Side-chain substitutions in a minibinder directed at a DUF4296 domain-containing protein

The target was a DUF4296 domain-containing protein from the Bacteroidota/Chlorobiota group.

Target sequence: MLRRLTQISLATSLAVSLALVGCSDGDVPDERLVATYADVILIRESMNDTLLVQHKVDSVLTAHSYVREDFEKDLRSMGTNPKLFKSFYDSVSVKLSLMRDTTSP

Starting binder sequence: SRELLRELAEELREERREEGDPLSALEYALKYNYRFQERVLEAEEEDEDEDEDEAEERALRAARAFWDVLLDVIDDPQVSVEELIERIAEAL

Computed backbone of the complex, before any changes:
Amino acid sequence: MLRRLTQISLATSLAVSLALVGCSDGDVPDERLVATYADVILIRESMNDTLLVQHKVDSVLTAHSYVREDFEKDLRSMGTNPKLFKSFYDSVSVKLSLMRDTTSP
Amino acid sequence: SRELLRELAEELREERREEGDPLSALEYALKYNYRFQERVLEAEEEDEDEDEDEAEERALRAARAFWDVLLDVIDDPQVSVEELIERIAEAL
């Protein structure tokens, strides 16, 4: 009998969605970091002009009260913590799905 | 570990081709790192005598290299998915 992360993930996704409303602990990712990274993804994918993308990324960082150095430090710190990274990855994925769904009414 | 990373990159390229490329480069980077961490955990599980400190140090080195590469190109849209993954694999 093989354990399949995909089957567990489907059931867990339903339960986690309901649980996110009611619980906050030390493994919950920083929402500011999640939101900032998601915005950067959307900017980077939306245009091909490097200078314009760099400028818009700087604007997004400022809008979230980030200096670039602090943003990078937070990503590295989160990214070297396996449980936190998993939570971050999941949160970014959910946020991007919501952002993409609501921008196309 | 470079061979593992290249196998993971090929898996993701096949998924991208089959699904019509729904993910941006930075999304692929997160997914790639997530699957790599799963493969490291699977290897650890199979070798119960492996030193936990050595496994943790390998995981930390990989995570640092991944973020070093990603952050260098985070605001450069000219770096493709394929080039980003290749740079990550070379850094590890």

All structures and binding effects described here were computed, and would have to be confirmed by experiment.

(1) In the starting binder, Ile74 of helix 3 lay against target Tyr37 and Val40, and its backbone hydrogen-bonded to target Arg44. Ile74Pro was predicted to weaken binding. Proline kept only the Val40 contact, and binder Asp76 lost its hydrogen bond to target Thr50. A compact ring that strains helices probably suited this site poorly.

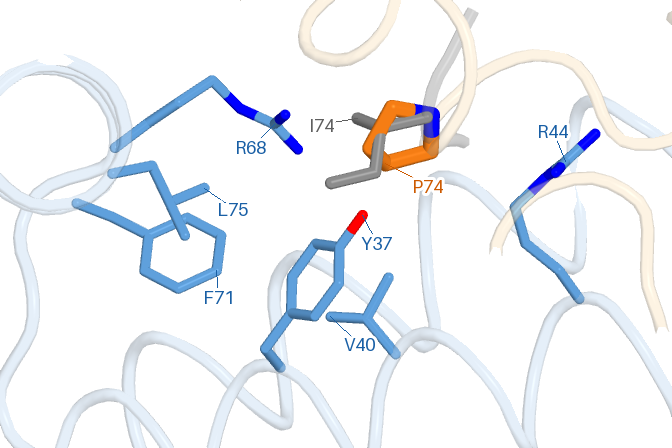
Ile74Pro near target Tyr37, Val40 and Arg44, with the old side chain gray, the new one orange and target residues blue. Here and below, any dashes link polar atoms that lie close in one sampled model; the text counts only contacts that most of the models share.

(2) Binder Asp49, a loop residue, had no lasting contact with the target. With Asp49Gly, the binder ended up binding about as well as before in the model. Glycine made no contact either, which probably explained the tolerance.

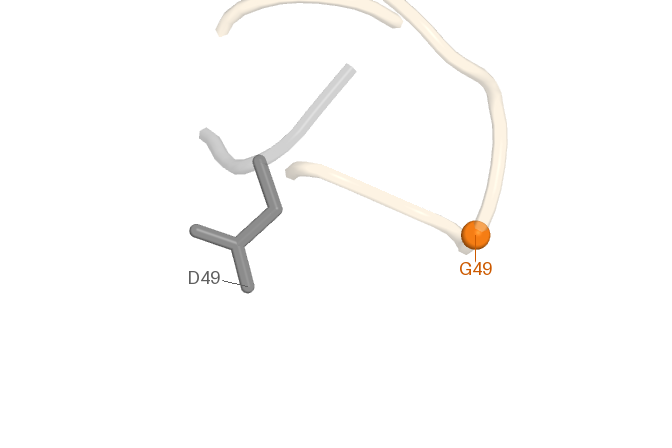
Asp49Gly, with the old binder superimposed on the new pose and no target residue near enough to draw.

(3) Binder Ala59, in helix 3, likewise made no steady contact. With Ala59Ile, predicted binding improved. Isoleucine reached target Pro82, as did binder Gln37 and Leu41, and Gln37 gained a hydrogen bond to the backbone of target Gly79. The larger side chain apparently completed a nonpolar patch around Pro82, outweighing contacts lost elsewhere. This variant became the parent sequence.

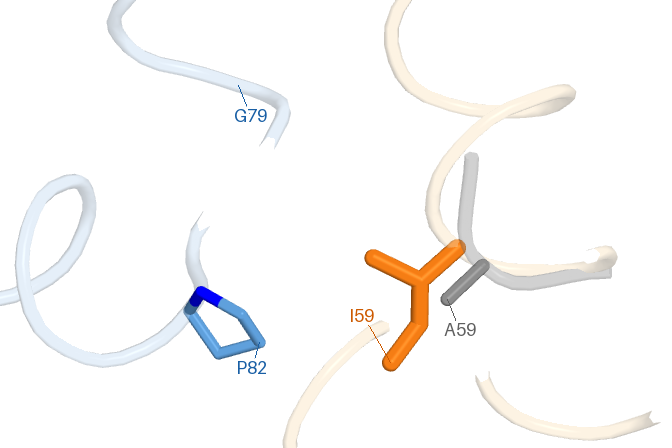
Ala59Ile beside target Gly79 and Pro82.

(4) Glu27Asp, Asp75Thr and Gln78Leu were introduced together. Binder Glu27, in helix 2, had touched target Leu96 and formed a salt bridge with Arg100, while lying near the like-charged Glu45. In the loop after helix 3, Asp75 had contacted target Gln54 and Val57 and paired with Arg68, and Gln78 had hydrogen-bonded to the target Asn48 backbone. The variant's engagement with the target was predicted to fade sharply, and no reliable complex emerged. Disturbing several polar anchors at once may have been responsible.

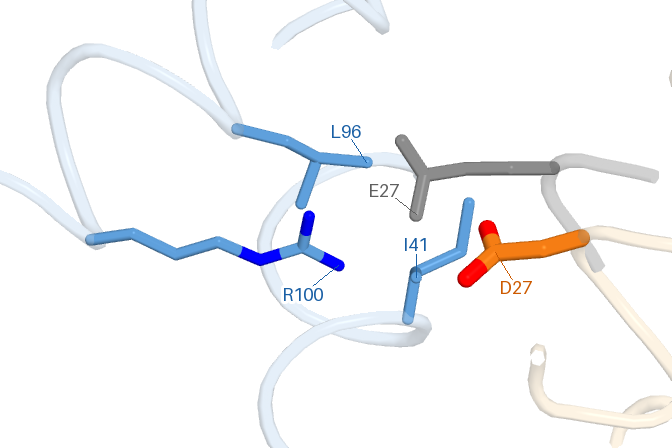
Glu27Asp with target Ile41, Leu96 and Arg100.

(5) Binder Leu26, in helix 2, rested on target Ile41 and Arg44 and made a backbone hydrogen bond to Tyr37. Leu26Pro weakened computed binding. Proline retained the packing but not the hydrogen bond, and binder Gln37 lost its hold on target Gly79 and Pro82. A small shift of the helix may have caused these losses.

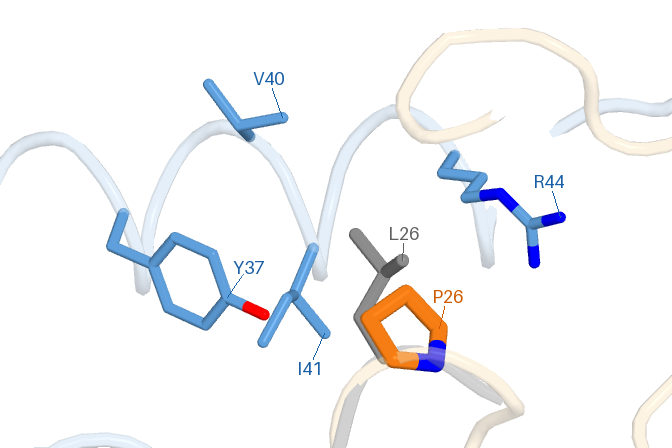
Leu26Pro with target Tyr37, Val40, Ile41 and Arg44.

(6) The next variant combined Leu26Phe, Leu30Lys and Leu71Tyr. Besides the Leu26 contacts just described, binder Leu30 had sat among target Tyr37, Phe85, Phe88, Tyr89 and Val92, and Leu71 had lain against target Glu72 and Arg76. The binder ended up binding far worse in the prediction, with no dependable pose. Burying a charged lysine among aromatic rings was a plausible cause, although the added bulk at the other positions could also have contributed.

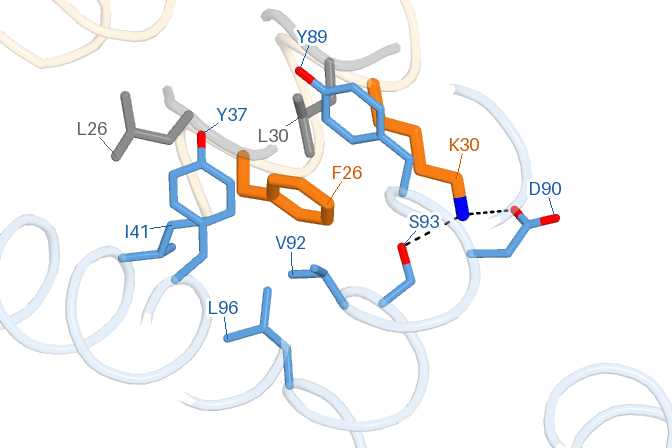
Leu26Phe and Leu30Lys near target Tyr37, Ile41, Tyr89 and Val92.

(7) Binder Leu60, in helix 3, leaned on target Thr80. With Leu60Glu, modelled binding weakened. Glutamate still touched Thr80, so the contacts did not explain the result, though a carboxylate may have been a poorer partner for the threonine methyl group.

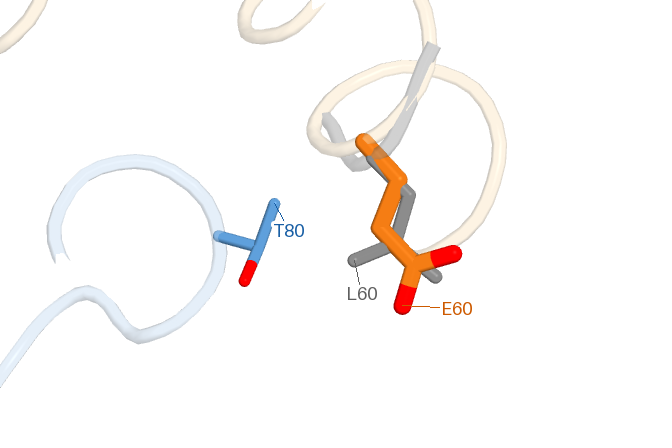
Leu60Glu beside target Thr80, with the old binder superimposed on the new pose.

(8) Ile74Met replaced the binder residue that met target Tyr37, Val40 and, through its backbone, Arg44. This variant's predicted engagement with the target faded. Methionine kept Val40 and the hydrogen bond but exchanged Tyr37 for target Phe71, while binder Leu70 picked up Tyr37. These changes gave no clear reason for the decline.

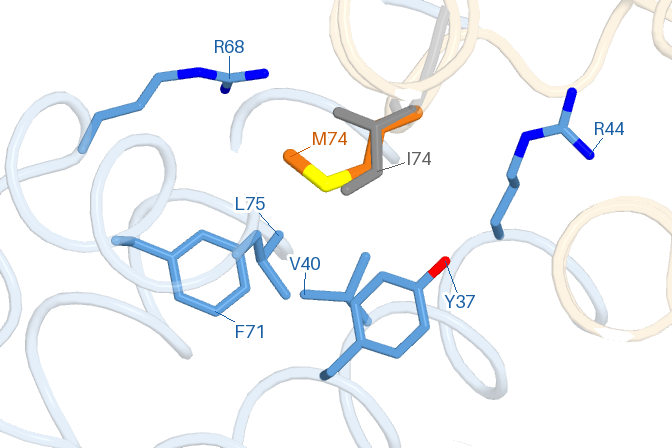
Ile74Met among target Tyr37, Val40, Arg44 and Phe71.

(9) Leu5Val, Ala63Ser and Ile74Met were made together. Binder Leu5, in helix 1, had no steady target contact, Ala63 in helix 3 touched target Gly79, and Ile74 held the contacts given above. The combination was predicted to improve binding. Ser63 hydrogen-bonded to the Gly79 backbone, Met74 again reached Phe71, and Val5 stayed clear of the interface. Since Ile74Met alone had been unfavorable, the serine hydroxyl was a plausible contributor, but its effect was not isolated. All three substitutions entered the parent sequence.

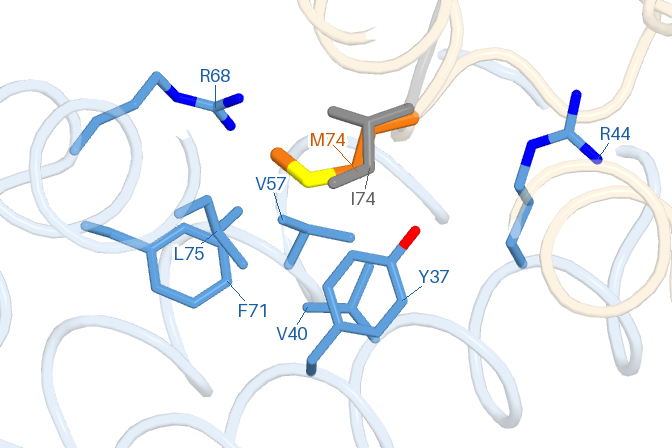
Ile74Met with target Tyr37, Val40, Arg44 and Phe71.

(10) Binder Pro77, in the loop after helix 3, nestled against target Met47, Asn48, Thr50 and Val53. With Pro77Gly, the binder was expected to bind worse. Glycine only grazed target Arg44 and Thr50. Removing the ring probably cost both packing surface and loop rigidity.

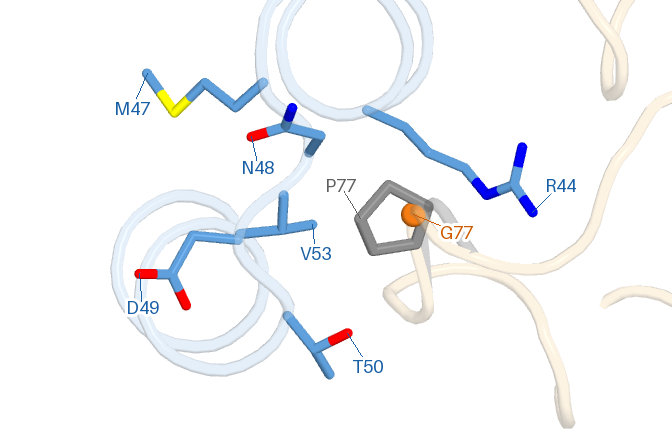
Pro77Gly near target Met47, Asn48, Thr50 and Val53.

(11) Leu26Pro was tested on the updated parent sequence, where binder Leu26 touched target Ile41 and Arg44 without a hydrogen bond to Tyr37. Predicted binding held steady. Proline preserved that packing, and binder Asp76 gained a hydrogen bond to target Thr50. Unlike in variant 5, position 26 had no hydrogen bond to lose, which may explain the difference. The substitution was not retained.

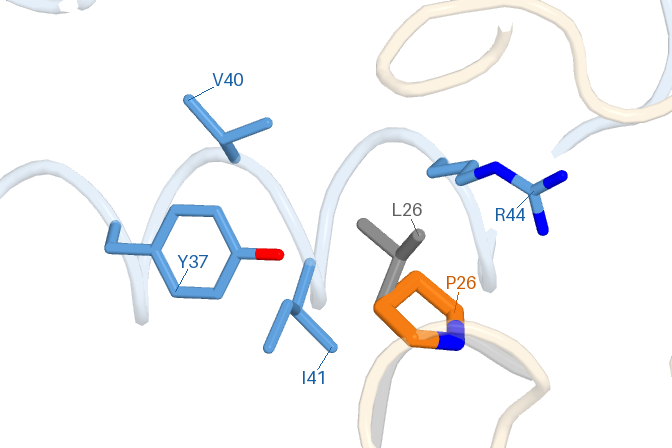
Leu26Pro beside target Tyr37, Ile41 and Arg44.

(12) Binder Glu45, in helix 2, had no persistent partner on the target. The Glu45Ala variant's engagement likely remained steady, according to the model. Alanine was also out of contact, suggesting that this charge mattered little to the interface.

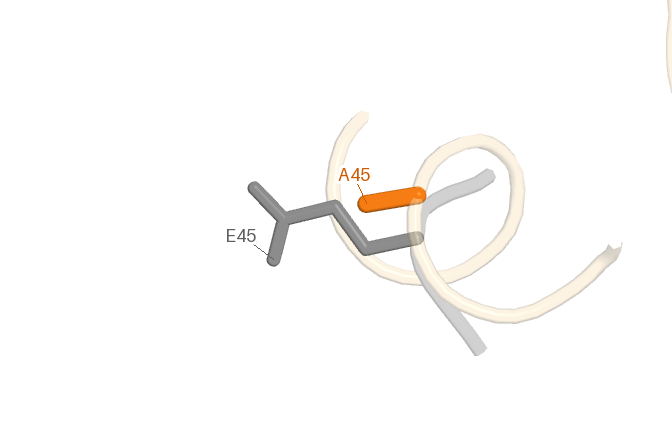
Glu45Ala, with no target residue close enough to be shown.

(13) Binder Glu27 lay against target Ile41 and Leu96, near Glu45, and formed a salt bridge with Arg100. Glu27Asp, made alone, weakened predicted binding. Aspartate kept Ile41 and the salt bridge but no longer reached Leu96. The extra methylene of glutamate therefore seemed to supply useful packing in addition to positioning the charge.

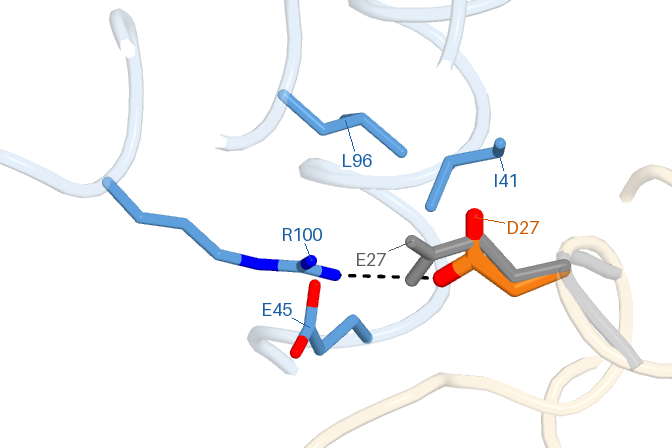
Glu27Asp with target Ile41, Glu45, Leu96 and Arg100.

(14) Ser24Gly, Ser63Leu and Asp75Glu were combined. Binder Ser24, in a loop, had touched target Glu45, Ser63 had hydrogen-bonded to target Gly79, and Asp75 had met target Gln54, Val57 and Arg68. The binder ended up with far worse computed binding and a different pose. Gly24 scarcely reached target Arg44, Leu63 lay on Pro82, and Glu75 had no steady partner. Losing both the hydrogen bond and the Arg68 salt bridge may have let the binder shift.

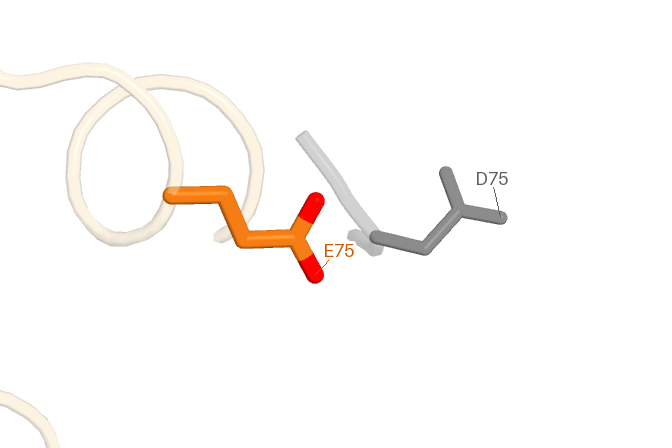
Asp75Glu, with the old binder overlaid on the new pose and no target residue within drawing range.

(15) Binder Val79, in the loop after helix 3, hydrogen-bonded through its backbone to target Arg44. With Val79Asp, predicted binding improved. Aspartate only brushed Arg44, and binder Met74 also lost its bond to that residue, but binder Asp76 and Gln78 formed hydrogen bonds to target Thr50. The gain may have come from this resettling of the loop, or from a negative charge near the arginine, although no salt bridge appeared. The substitution joined the parent sequence.

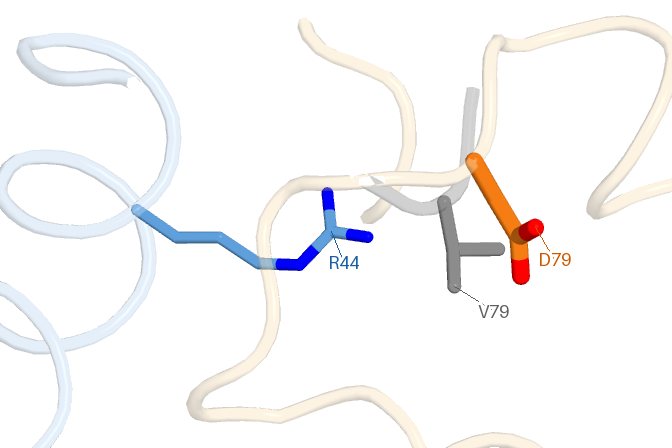
Val79Asp near target Arg44.

(16) This variant carried Glu38Gln, Leu60Glu and Trp67Leu. Binder Glu38, in helix 2, had no steady contact, Leu60 touched target Thr80, and Trp67 in helix 3 spanned target Tyr37, Leu75, Arg76 and Phe85. Engagement with the target was predicted to fade markedly. Gln38 remained uninvolved and Glu60 kept Thr80, while Leu67 touched target Leu75, Arg76 and Gly79 but neither aromatic ring. Loss of the broad indole probably compounded the cost already seen for Leu60Glu.

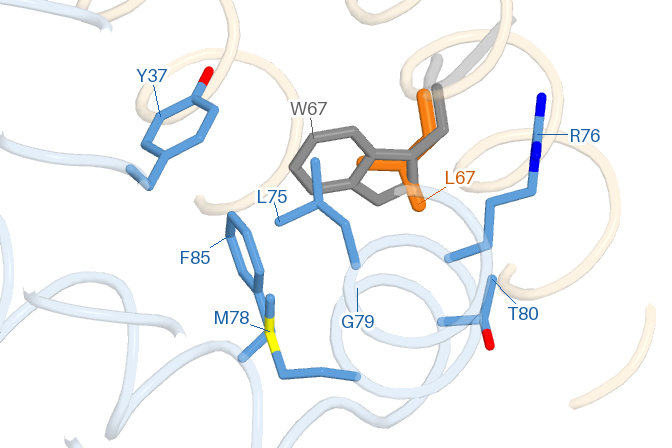
Trp67Leu among target Tyr37, Leu75, Arg76, Gly79 and Phe85.

(17) Leu71Tyr, Gln78Ser and Asp79Val were applied together. Binder Leu71 had rested on target Glu72 and Arg76, Gln78 had hydrogen-bonded to target Thr50, and Asp79 had lightly touched target Arg44. The set greatly weakened modelled binding. Tyr71 bonded to the target Arg68 backbone but left Arg76, Ser78 lost contact, and Val79 regained its Arg44 bond. Binder Asp76 also released Thr50, so the loop arrangement of variant 15 was undone, which probably accounted for part of the decline.

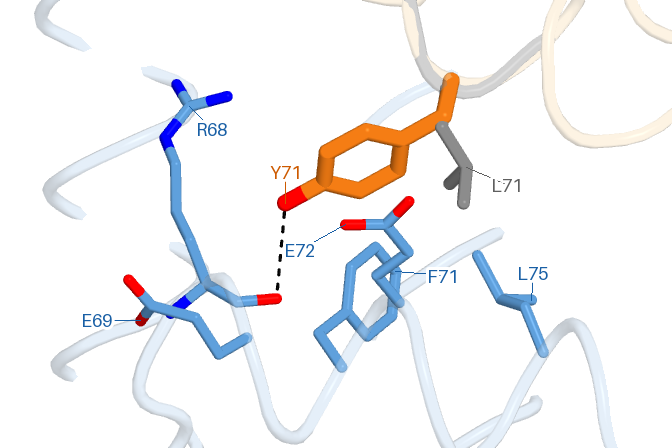
Leu71Tyr near target Arg68, Glu72 and Leu75, with the old binder superimposed on the new pose.

(18) Ser24Asn, Lys31Arg and Leu71Phe were introduced where binder Ser24 touched target Glu45, Lys31 in helix 2 touched target Tyr89, and Leu71 touched target Glu72 and Arg76. The binder was predicted to bind far worse. Asn24 bonded to the target Ile41 backbone, Arg31 kept Tyr89, and Phe71 added target Leu75, yet binder Asp76 and Gln78 both lost Thr50. The bulkier ring may have displaced the nearby loop, though no single substitution could be blamed.

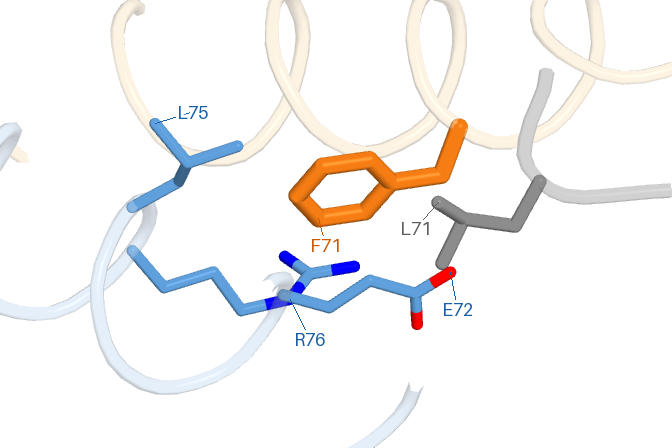
Leu71Phe with target Glu72, Leu75 and Arg76.

Variant 15 was the best design overall, carrying Leu5Val, Ala59Ile, Ala63Ser, Ile74Met and Val79Asp. Its predicted binding was far better than that of the starting binder, and its interface was modelled with confidence.

Final binder sequence: SRELVRELAEELREERREEGDPLSALEYALKYNYRFQERVLEAEEEDEDEDEDEAEERILRASRAFWDVLLDVMDDPQDSVEELIERIAEAL

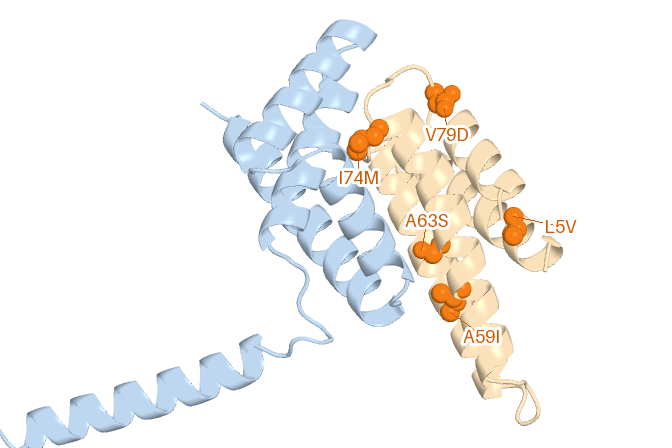
The final complex, with the target pale blue, the binder pale orange and side chains that differ from the start as orange spheres.

Taken together, the predictions favored a nonpolar core, with binder Leu30 and Trp67 against target Tyr37 and Phe85, extended by Ile59 on target Pro82 and Leu60 on target Thr80. Beside it, a small hydroxyl at binder position 63 suited the target Gly79 backbone, although serine there, like Met74, was favored only in combination.

Around this core, the models favored acidic binder residues facing target arginines: Glu27 at Arg100, Asp75 at Arg68 and Asp79 near Arg44. In the loop after helix 3, they favored a rigid Pro77, with Asp76 and Gln78 hydrogen-bonding to target Thr50.

The predictions argued against shortening binder Glu27, placing a charge at position 60, or introducing proline at 74 or glycine at 77, while proline at 26 was at best neutral. Lysine at binder position 30, leucine at 63 or 67, replacement of Asp75 and aromatic rings at 71 occurred only in strongly disfavored combinations, so they remained suspect without being individually implicated.